The target was the type III-A CRISPR-associated protein Csm2 from Sphaerotilaceae.

Target sequence: MATNPYSNQQRGPGGYQGGQRQGGFASRSDDRDDVATINLQSIVLGAKPAADLFSTQAERAAEEVSRASKEMNKSSQLRRFYDELVMWQEKVGTDDAKFTDCEPYIRMLKAKAAYAKGRKHVDANFRALFDHLIDQSTGAATLRQAKLFFEAFMAYYKIHRAQ

Starting minibinder: EPEYDEKMTPDERMEFVEEVYEAFRRMSAEARQVFVEVMSMMPGVKLEAERVGGKLRLTITVTDPDDPDDTDRYILEFELDEEELDEEEQ

Backbone model:
Amino acid sequence: MATNPYSNQQRGPGGYQGGQRQGGFASRSDDRDDVATINLQSIVLGAKPAADLFSTQAERAAEEVSRASKEMNKSSQLRRFYDELVMWQEKVGTDDAKFTDCEPYIRMLKAKAAYAKGRKHVDANFRALFDHLIDQSTGAATLRQAKLFFEAFMAYYKIHRAQ
Amino acid sequence: EPEYDEKMTPDERMEFVEEVYEAFRRMSAEARQVFVEVMSMMPGVKLEAERVGGKLRLTITVTDPDDPDDTDRYILEFELDEEELDEEEQ
Repeated sequence: MATNPYSNQQRGPGGYQGGQRQGGFASRSDDRDDVATINLQSIVLGAKPAADLFSTQAERAAEEVSRASKEMNKSSQLRRFYDELVMWQEKVGTDDAKFTDCEPYIRMLKAKAAYAKGRKHVDANFRALFDHLIDQSTGAATLRQAKLFFEAFMAYYKIHRAQ
Repeated sequence: EPEYDEKMTPDERMEFVEEVYEAFRRMSAEARQVFVEVMSMMPGVKLEAERVGGKLRLTITVTDPDDPDDTDRYILEFELDEEELDEEEQ
């Protein structure tokens, strides 16, 4: 089929018809997992991180992400994102020039998170948290903080999803 | 533990494709080359970029990893400016 979806955007049959994906969305039992509810406002990277960034805030985020259906956000799935972030943080170290060189690939992790959410490997809360950490990683120091936050988050997450 | 894994519905595929396209458009030529390679490593995802005249064409193929016959292709194009055209020739 050709091409642009151009020919499919006909308003004739009613834009409502074309705009409602009800069947696609509604057929899934899990609408709550498609909308992020996590509170990210207090999770702030920067020169003066809050004293509880890697403790109370990481634990609260872990609890909120753990509320998803048990099939989603399995520790193995979240660990893949953690491991990739660690790899980039280690390559960058404390060197902002290396951060600049690596930045496109670090930002690419956001597309991987969108894919994982689409495949239901992770939920909207995890994707929102991860995007929030990547968006605030603007240099070597904040990338390190993102990694440390994610590390603390994973430790608390094991407690909330204890097997 | 077994992974939970559902195939993307057509609407979810379109949402994913839109996110990929918007990210791709904003990247430098060098980042686009890496983005295509890395995203194509994901199961059921293939990205291909080619210059077609003054445009850059991104083809996104999304396949159910467990059913190769369940494949959608999306072809999206956008205009390049003169500086971008010179970079894309490298």

All structures and binding changes here were predicted by a computational model, not measured.

Step 1, p.Pro43Ile, gave a predicted loss against the starting design. The binder's Pro43 sat in a loop and made a backbone hydrogen bond to target Tyr115, whereas the isoleucine variant could not be placed reliably on the target. Proline restricts the backbone, so it may have held this loop in a shape suited to that bond.

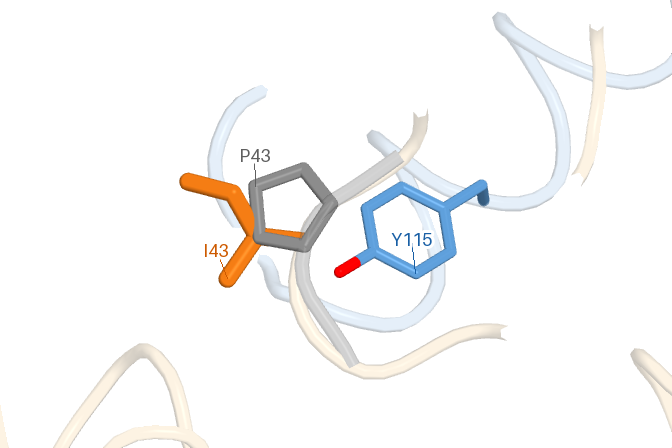
The p.Pro43Ile variant is laid onto the earlier pose near target Tyr115, with the old side chain gray, the new one orange and the target blue. Only one of the repeated predictions is pictured each time, with dashes for its possible hydrogen bonds; the text follows the consensus of the predictions, so the two can differ.

Step 2, p.Asp5Tyr, came out ahead in the prediction and became the incumbent. In the binder's N-terminal loop, Asp5 had formed a salt bridge with target Arg119. Tyrosine instead lay against Arg119 and His121, both of which offer flat groups that can suit an aromatic ring. The binder also shifted, gaining backbone hydrogen bonds from its Tyr4 to target His121 and from its Pro43 and Thr63 to target Arg119. Together, these changes apparently outweighed the lost charge pair.

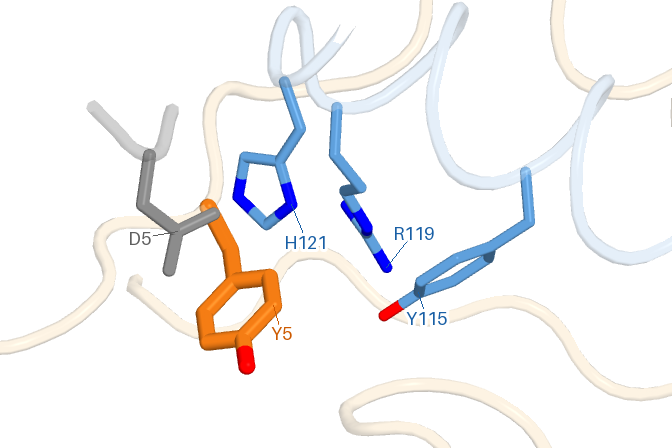
The p.Asp5Tyr replacement is shown with target Tyr115, Arg119 and His121.

For step 3, p.Glu12Ile + p.Asp72Pro, the predicted effect was strongly negative. Glu12, in the binder's first helix, had rested against target Gly118 and paired with Lys120, although it also lay near the like-charged Asp34. Binder Asp72, in the third strand, had only grazed target Ser7 and Gln10. The variant had no dependable bound arrangement. Losing the salt bridge or disrupting a strand with proline could each have been responsible.

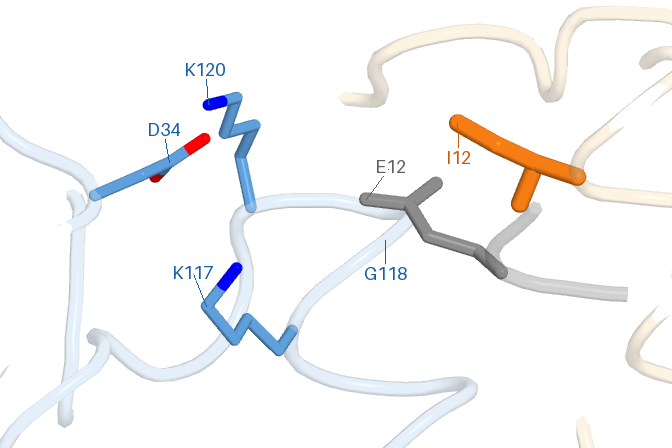
Target Asp34, Lys117, Gly118 and Lys120 are drawn around p.Glu12Ile.

Step 4 combined p.Met8Tyr + p.Arg73Tyr and brought a large predicted loss. The binder's loop residue Met8 had nestled against target Gly118 and Arg119, while its third-strand Arg73 had scarcely reached target Asn8. The model found no convincing placement for the variant. A rigid ring may have fitted poorly where flexible methionine had been, but neither replacement was tested alone.

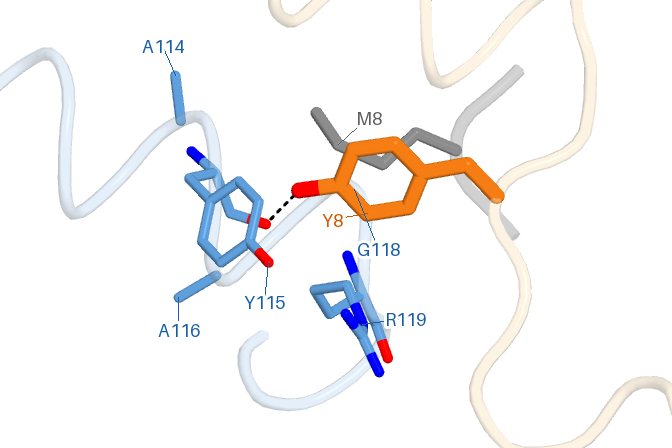
The p.Met8Tyr replacement appears with target Ala114, Tyr115, Ala116, Gly118 and Arg119.

Step 5, p.Ala23Leu, produced a predicted gain and was carried forward alongside Tyr5. Ala23, in the binder's first helix, had made no consistent contact, but leucine reached Arg107 and Ala111 on a target helix. The longer nonpolar side chain probably filled space beside the alanine and the aliphatic stem of the arginine. As the pose adjusted, binder Glu19 gained a salt bridge to target Lys110, binder Met42 met target Lys112, and binder Lys7 made a backbone hydrogen bond to target Lys120.

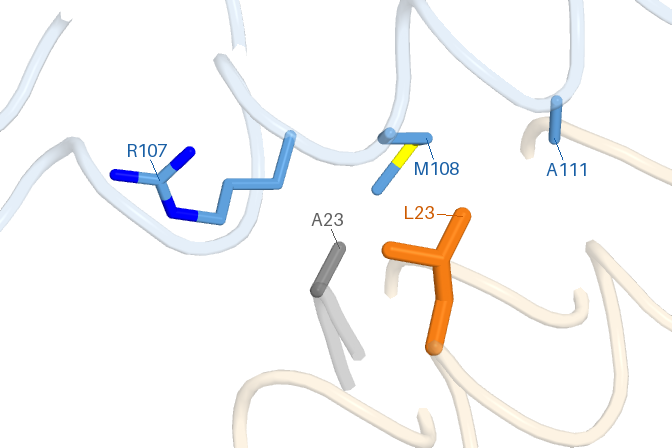
Target Arg107, Met108 and Ala111 are shown beside p.Ala23Leu.

Step 6, p.Glu6Lys, left the prediction essentially unchanged, so the incumbent stayed. The binder's loop residue Glu6 had made a backbone hydrogen bond to target Arg119 and leaned on Lys120. Lysine kept the packing and lost the bond, while binder Met27 picked up contact with target Met108. This tolerance of a reversed charge suggested that the acid itself contributed little.

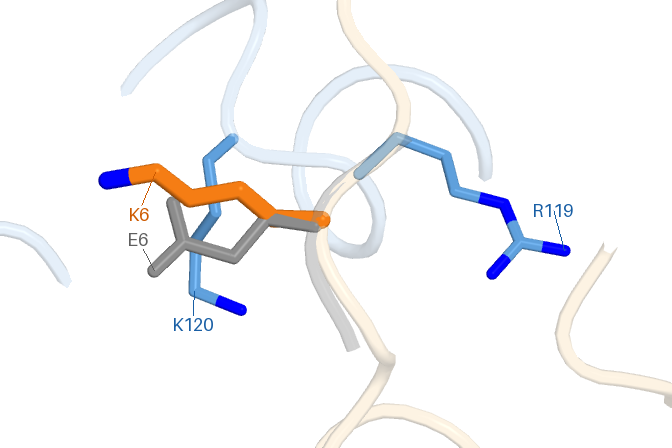
The p.Glu6Lys replacement is drawn with target Arg119 and Lys120.

With p.Pro43Gly, step 7 came out far behind in the prediction. By then, binder Pro43 made backbone hydrogen bonds to target Tyr115 and Arg119; with glycine, the binder's placement became uncertain. Since both bulky isoleucine and tiny glycine had fared worse, proline's backbone constraint seemed a likelier explanation than size alone.

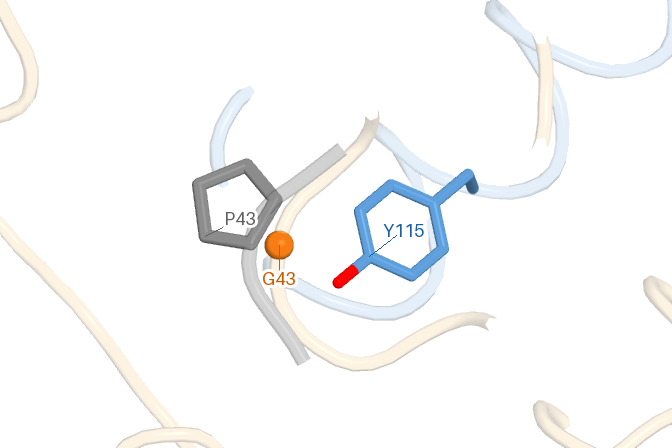
Target Tyr115 is shown next to p.Pro43Gly.

In step 8, p.Glu12Asp + p.Leu76Phe, the predicted effect was positive, and both replacements joined the incumbent. Binder Asp12 kept glutamate's contacts with target Gly118 and Lys120 and remained near Asp34. Position 76, in the binder's third strand, had no persistent target contact before or after. The pose moved, bringing binder Met27 and Val34 against target Met108. It also cost the binder's Tyr5, Lys7 and Ala31 their respective interactions with target His121, Lys120 and Tyr105. The direct contacts did not explain the gain, and neither replacement could be credited alone.

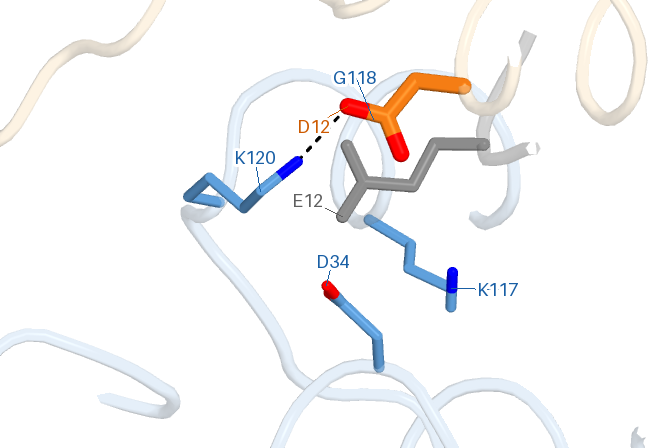
The p.Glu12Asp replacement is shown among target Asp34, Lys117, Gly118 and Lys120.

Step 9 applied p.Glu6Lys to the new incumbent and came out level in the prediction. This time the binder's lysine retained the backbone hydrogen bond to target Arg119 and gave up the packing against Lys120. In the shifted pose, binder Tyr4 lost its backbone bond to target His121. The charge at position 6 again seemed unimportant, and glutamate stayed.

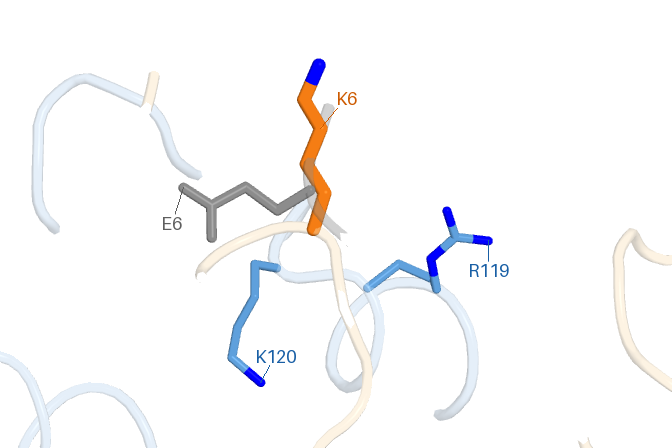
Target Arg119 and Lys120 appear alongside p.Glu6Lys.

The predicted effect of step 10, p.Met42Leu, was neutral, and it was not kept. The binder's loop residue Met42 had touched target Lys112 and Tyr115, while the shorter, branched leucine reached only Tyr115. The binder resettled with its Tyr5 against target His121 and its Pro43 against target Tyr115, which may have compensated.

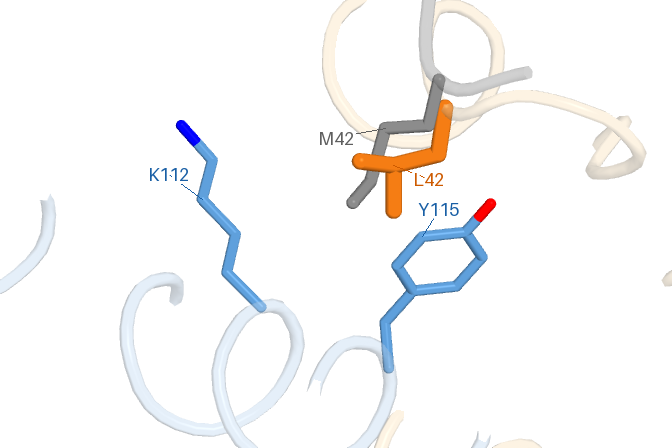
The p.Met42Leu replacement is drawn with target Lys112 and Tyr115.

Step 11, p.Ala31Gly + p.Ile75Val, gave a predicted loss. Ala31, in the binder's second helix, had sat against target Pro104, which glycine only brushed. In the binder's third strand, Ile75 had lacked a lasting contact, and valine just grazed target Arg11. Packing around target Met108 also rearranged: binder Met27 moved off toward target Pro104, binder Val34 lost contact, and binder Val38 came in. This step alone could not separate the two replacements.

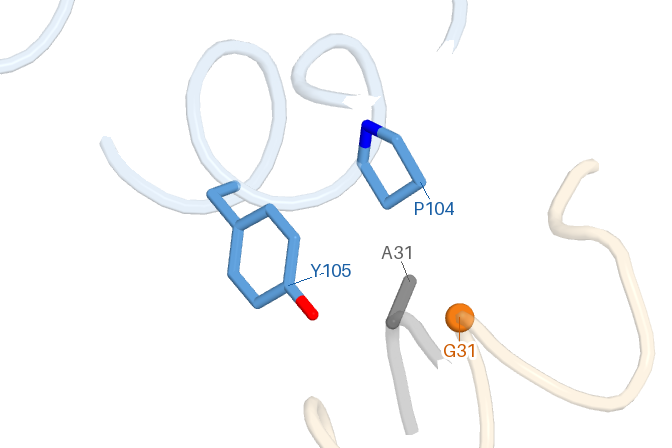
Target Pro104 and Tyr105 are shown with p.Ala31Gly.

Step 12 tested p.Ala31Gly alone, and it too came out behind in the prediction. Contact with target Pro104 again faded, and the binder's Met27 and Val34 left target Met108. New packing of binder Val38 on target Met108 and binder Tyr5 on target His121 did not make up the difference. Glycine was therefore sufficient for a predicted loss, probably because alanine's methyl group both touched the target and favored a helical backbone.

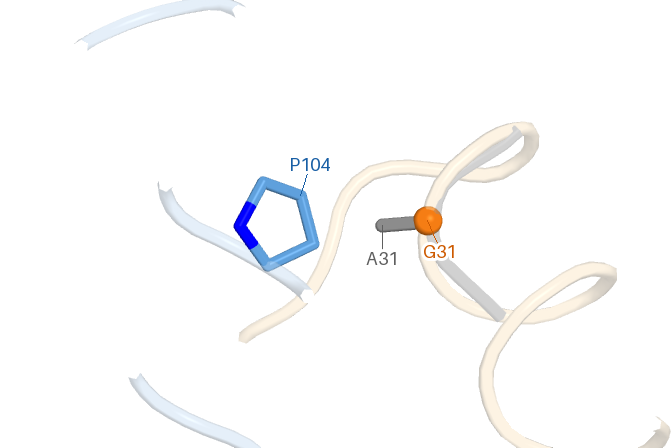
The p.Ala31Gly replacement appears near target Pro104, with the old binder laid onto the new pose.

A large predicted loss followed p.Glu19Phe in step 13. From the binder's first helix, Glu19 had formed salt bridges with target Lys110 and Arg127 while lying against Lys110 and Ala114. Phenylalanine preserved that packing and added target Ala111, but could not pair with the positive charges. The binder shifted, and its Asp12, Glu15 and Leu23 lost packing against target Gly118, Arg127 and Arg107, respectively. Extra nonpolar surface appeared to be a poor exchange for an acid at this basic patch.

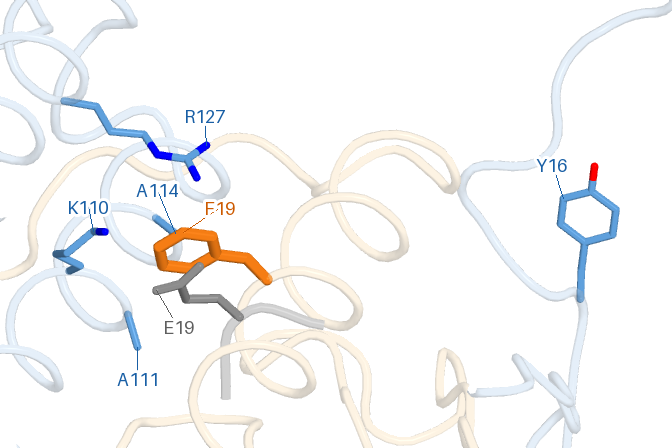
Target Tyr16, Lys110, Ala111, Ala114 and Arg127 are drawn around p.Glu19Phe.

Step 14, p.Ile75Val on its own, made no appreciable difference to the prediction and was not adopted. Where binder Ile75 had no regular partner, valine formed a backbone-to-backbone hydrogen bond with target Asn8, and the altered pose restored binder Tyr5's contact with target His121. Those additions brought no clear predicted benefit. The result also supported glycine as the main liability in step 11.

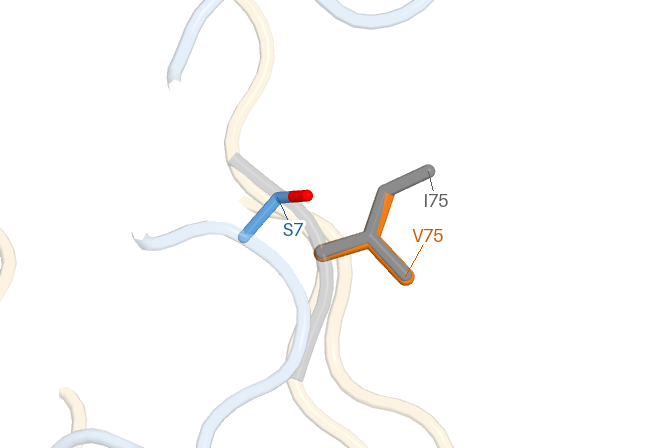
The p.Ile75Val replacement is shown near target Ser7, with the old binder laid onto the new pose.

Step 15, p.Arg26Tyr, came out about even in the prediction, leaving the incumbent in place. Neither side chain at this position in the binder's first helix engaged the target consistently. As the pose moved, target His121 gained packing from binder Tyr5 and lost its hydrogen bond with the backbone of binder Tyr4, possibly a balanced trade.

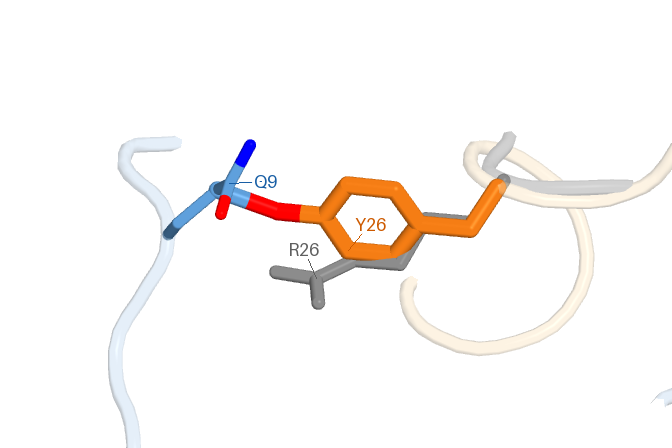
Target Gln9 is drawn with p.Arg26Tyr, with the old binder laid onto the new pose.

The best design was thus the one from step 8, carrying p.Asp5Tyr + p.Glu12Asp + p.Ala23Leu + p.Leu76Phe. It came out far ahead of the start in the prediction, with a confidently modelled interface.

Final sequence: EPEYYEKMTPDDRMEFVEEVYELFRRMSAEARQVFVEVMSMMPGVKLEAERVGGKLRLTITVTDPDDPDDTDRYIFEFELDEEELDEEEQ

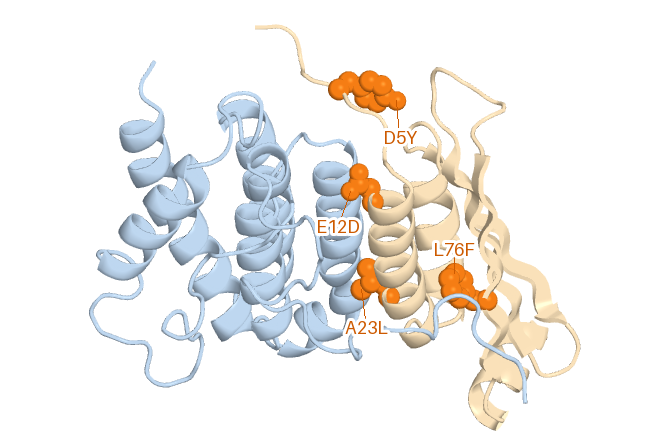
The whole final complex is shown with the target pale blue, the binder pale orange and the side chains that differ from the start as orange spheres.

Overall, the predictions favored nonpolar packing along the target's helical surface from Pro104 to Tyr115. Leucine did better than alanine at binder position 23, and alanine better than glycine at 31, while 42 accepted methionine or leucine. The binder's Phe16, Met27, Val34, Phe35, Met39 and Val45 also covered this surface, though they were never varied. Beside it, the predictions favored an acid at binder position 19, facing target Lys110 and Arg127. Binder Asp12 paired with target Lys120, and the untested binder Glu15 with target Arg21, Lys117 and Arg127.

In the binder's loops, the model preferred proline at 43 and tyrosine over aspartate at 5, although that ring's contacts did not persist in the final pose. The replacements tried at binder positions 6, 26 and 75 mattered little. The predictions argued against replacing Pro43, trimming Ala31 to glycine or trading Glu19 for a hydrophobic ring. They also disfavored p.Glu12Ile + p.Asp72Pro and p.Met8Tyr + p.Arg73Tyr, without showing which member of each pair to avoid.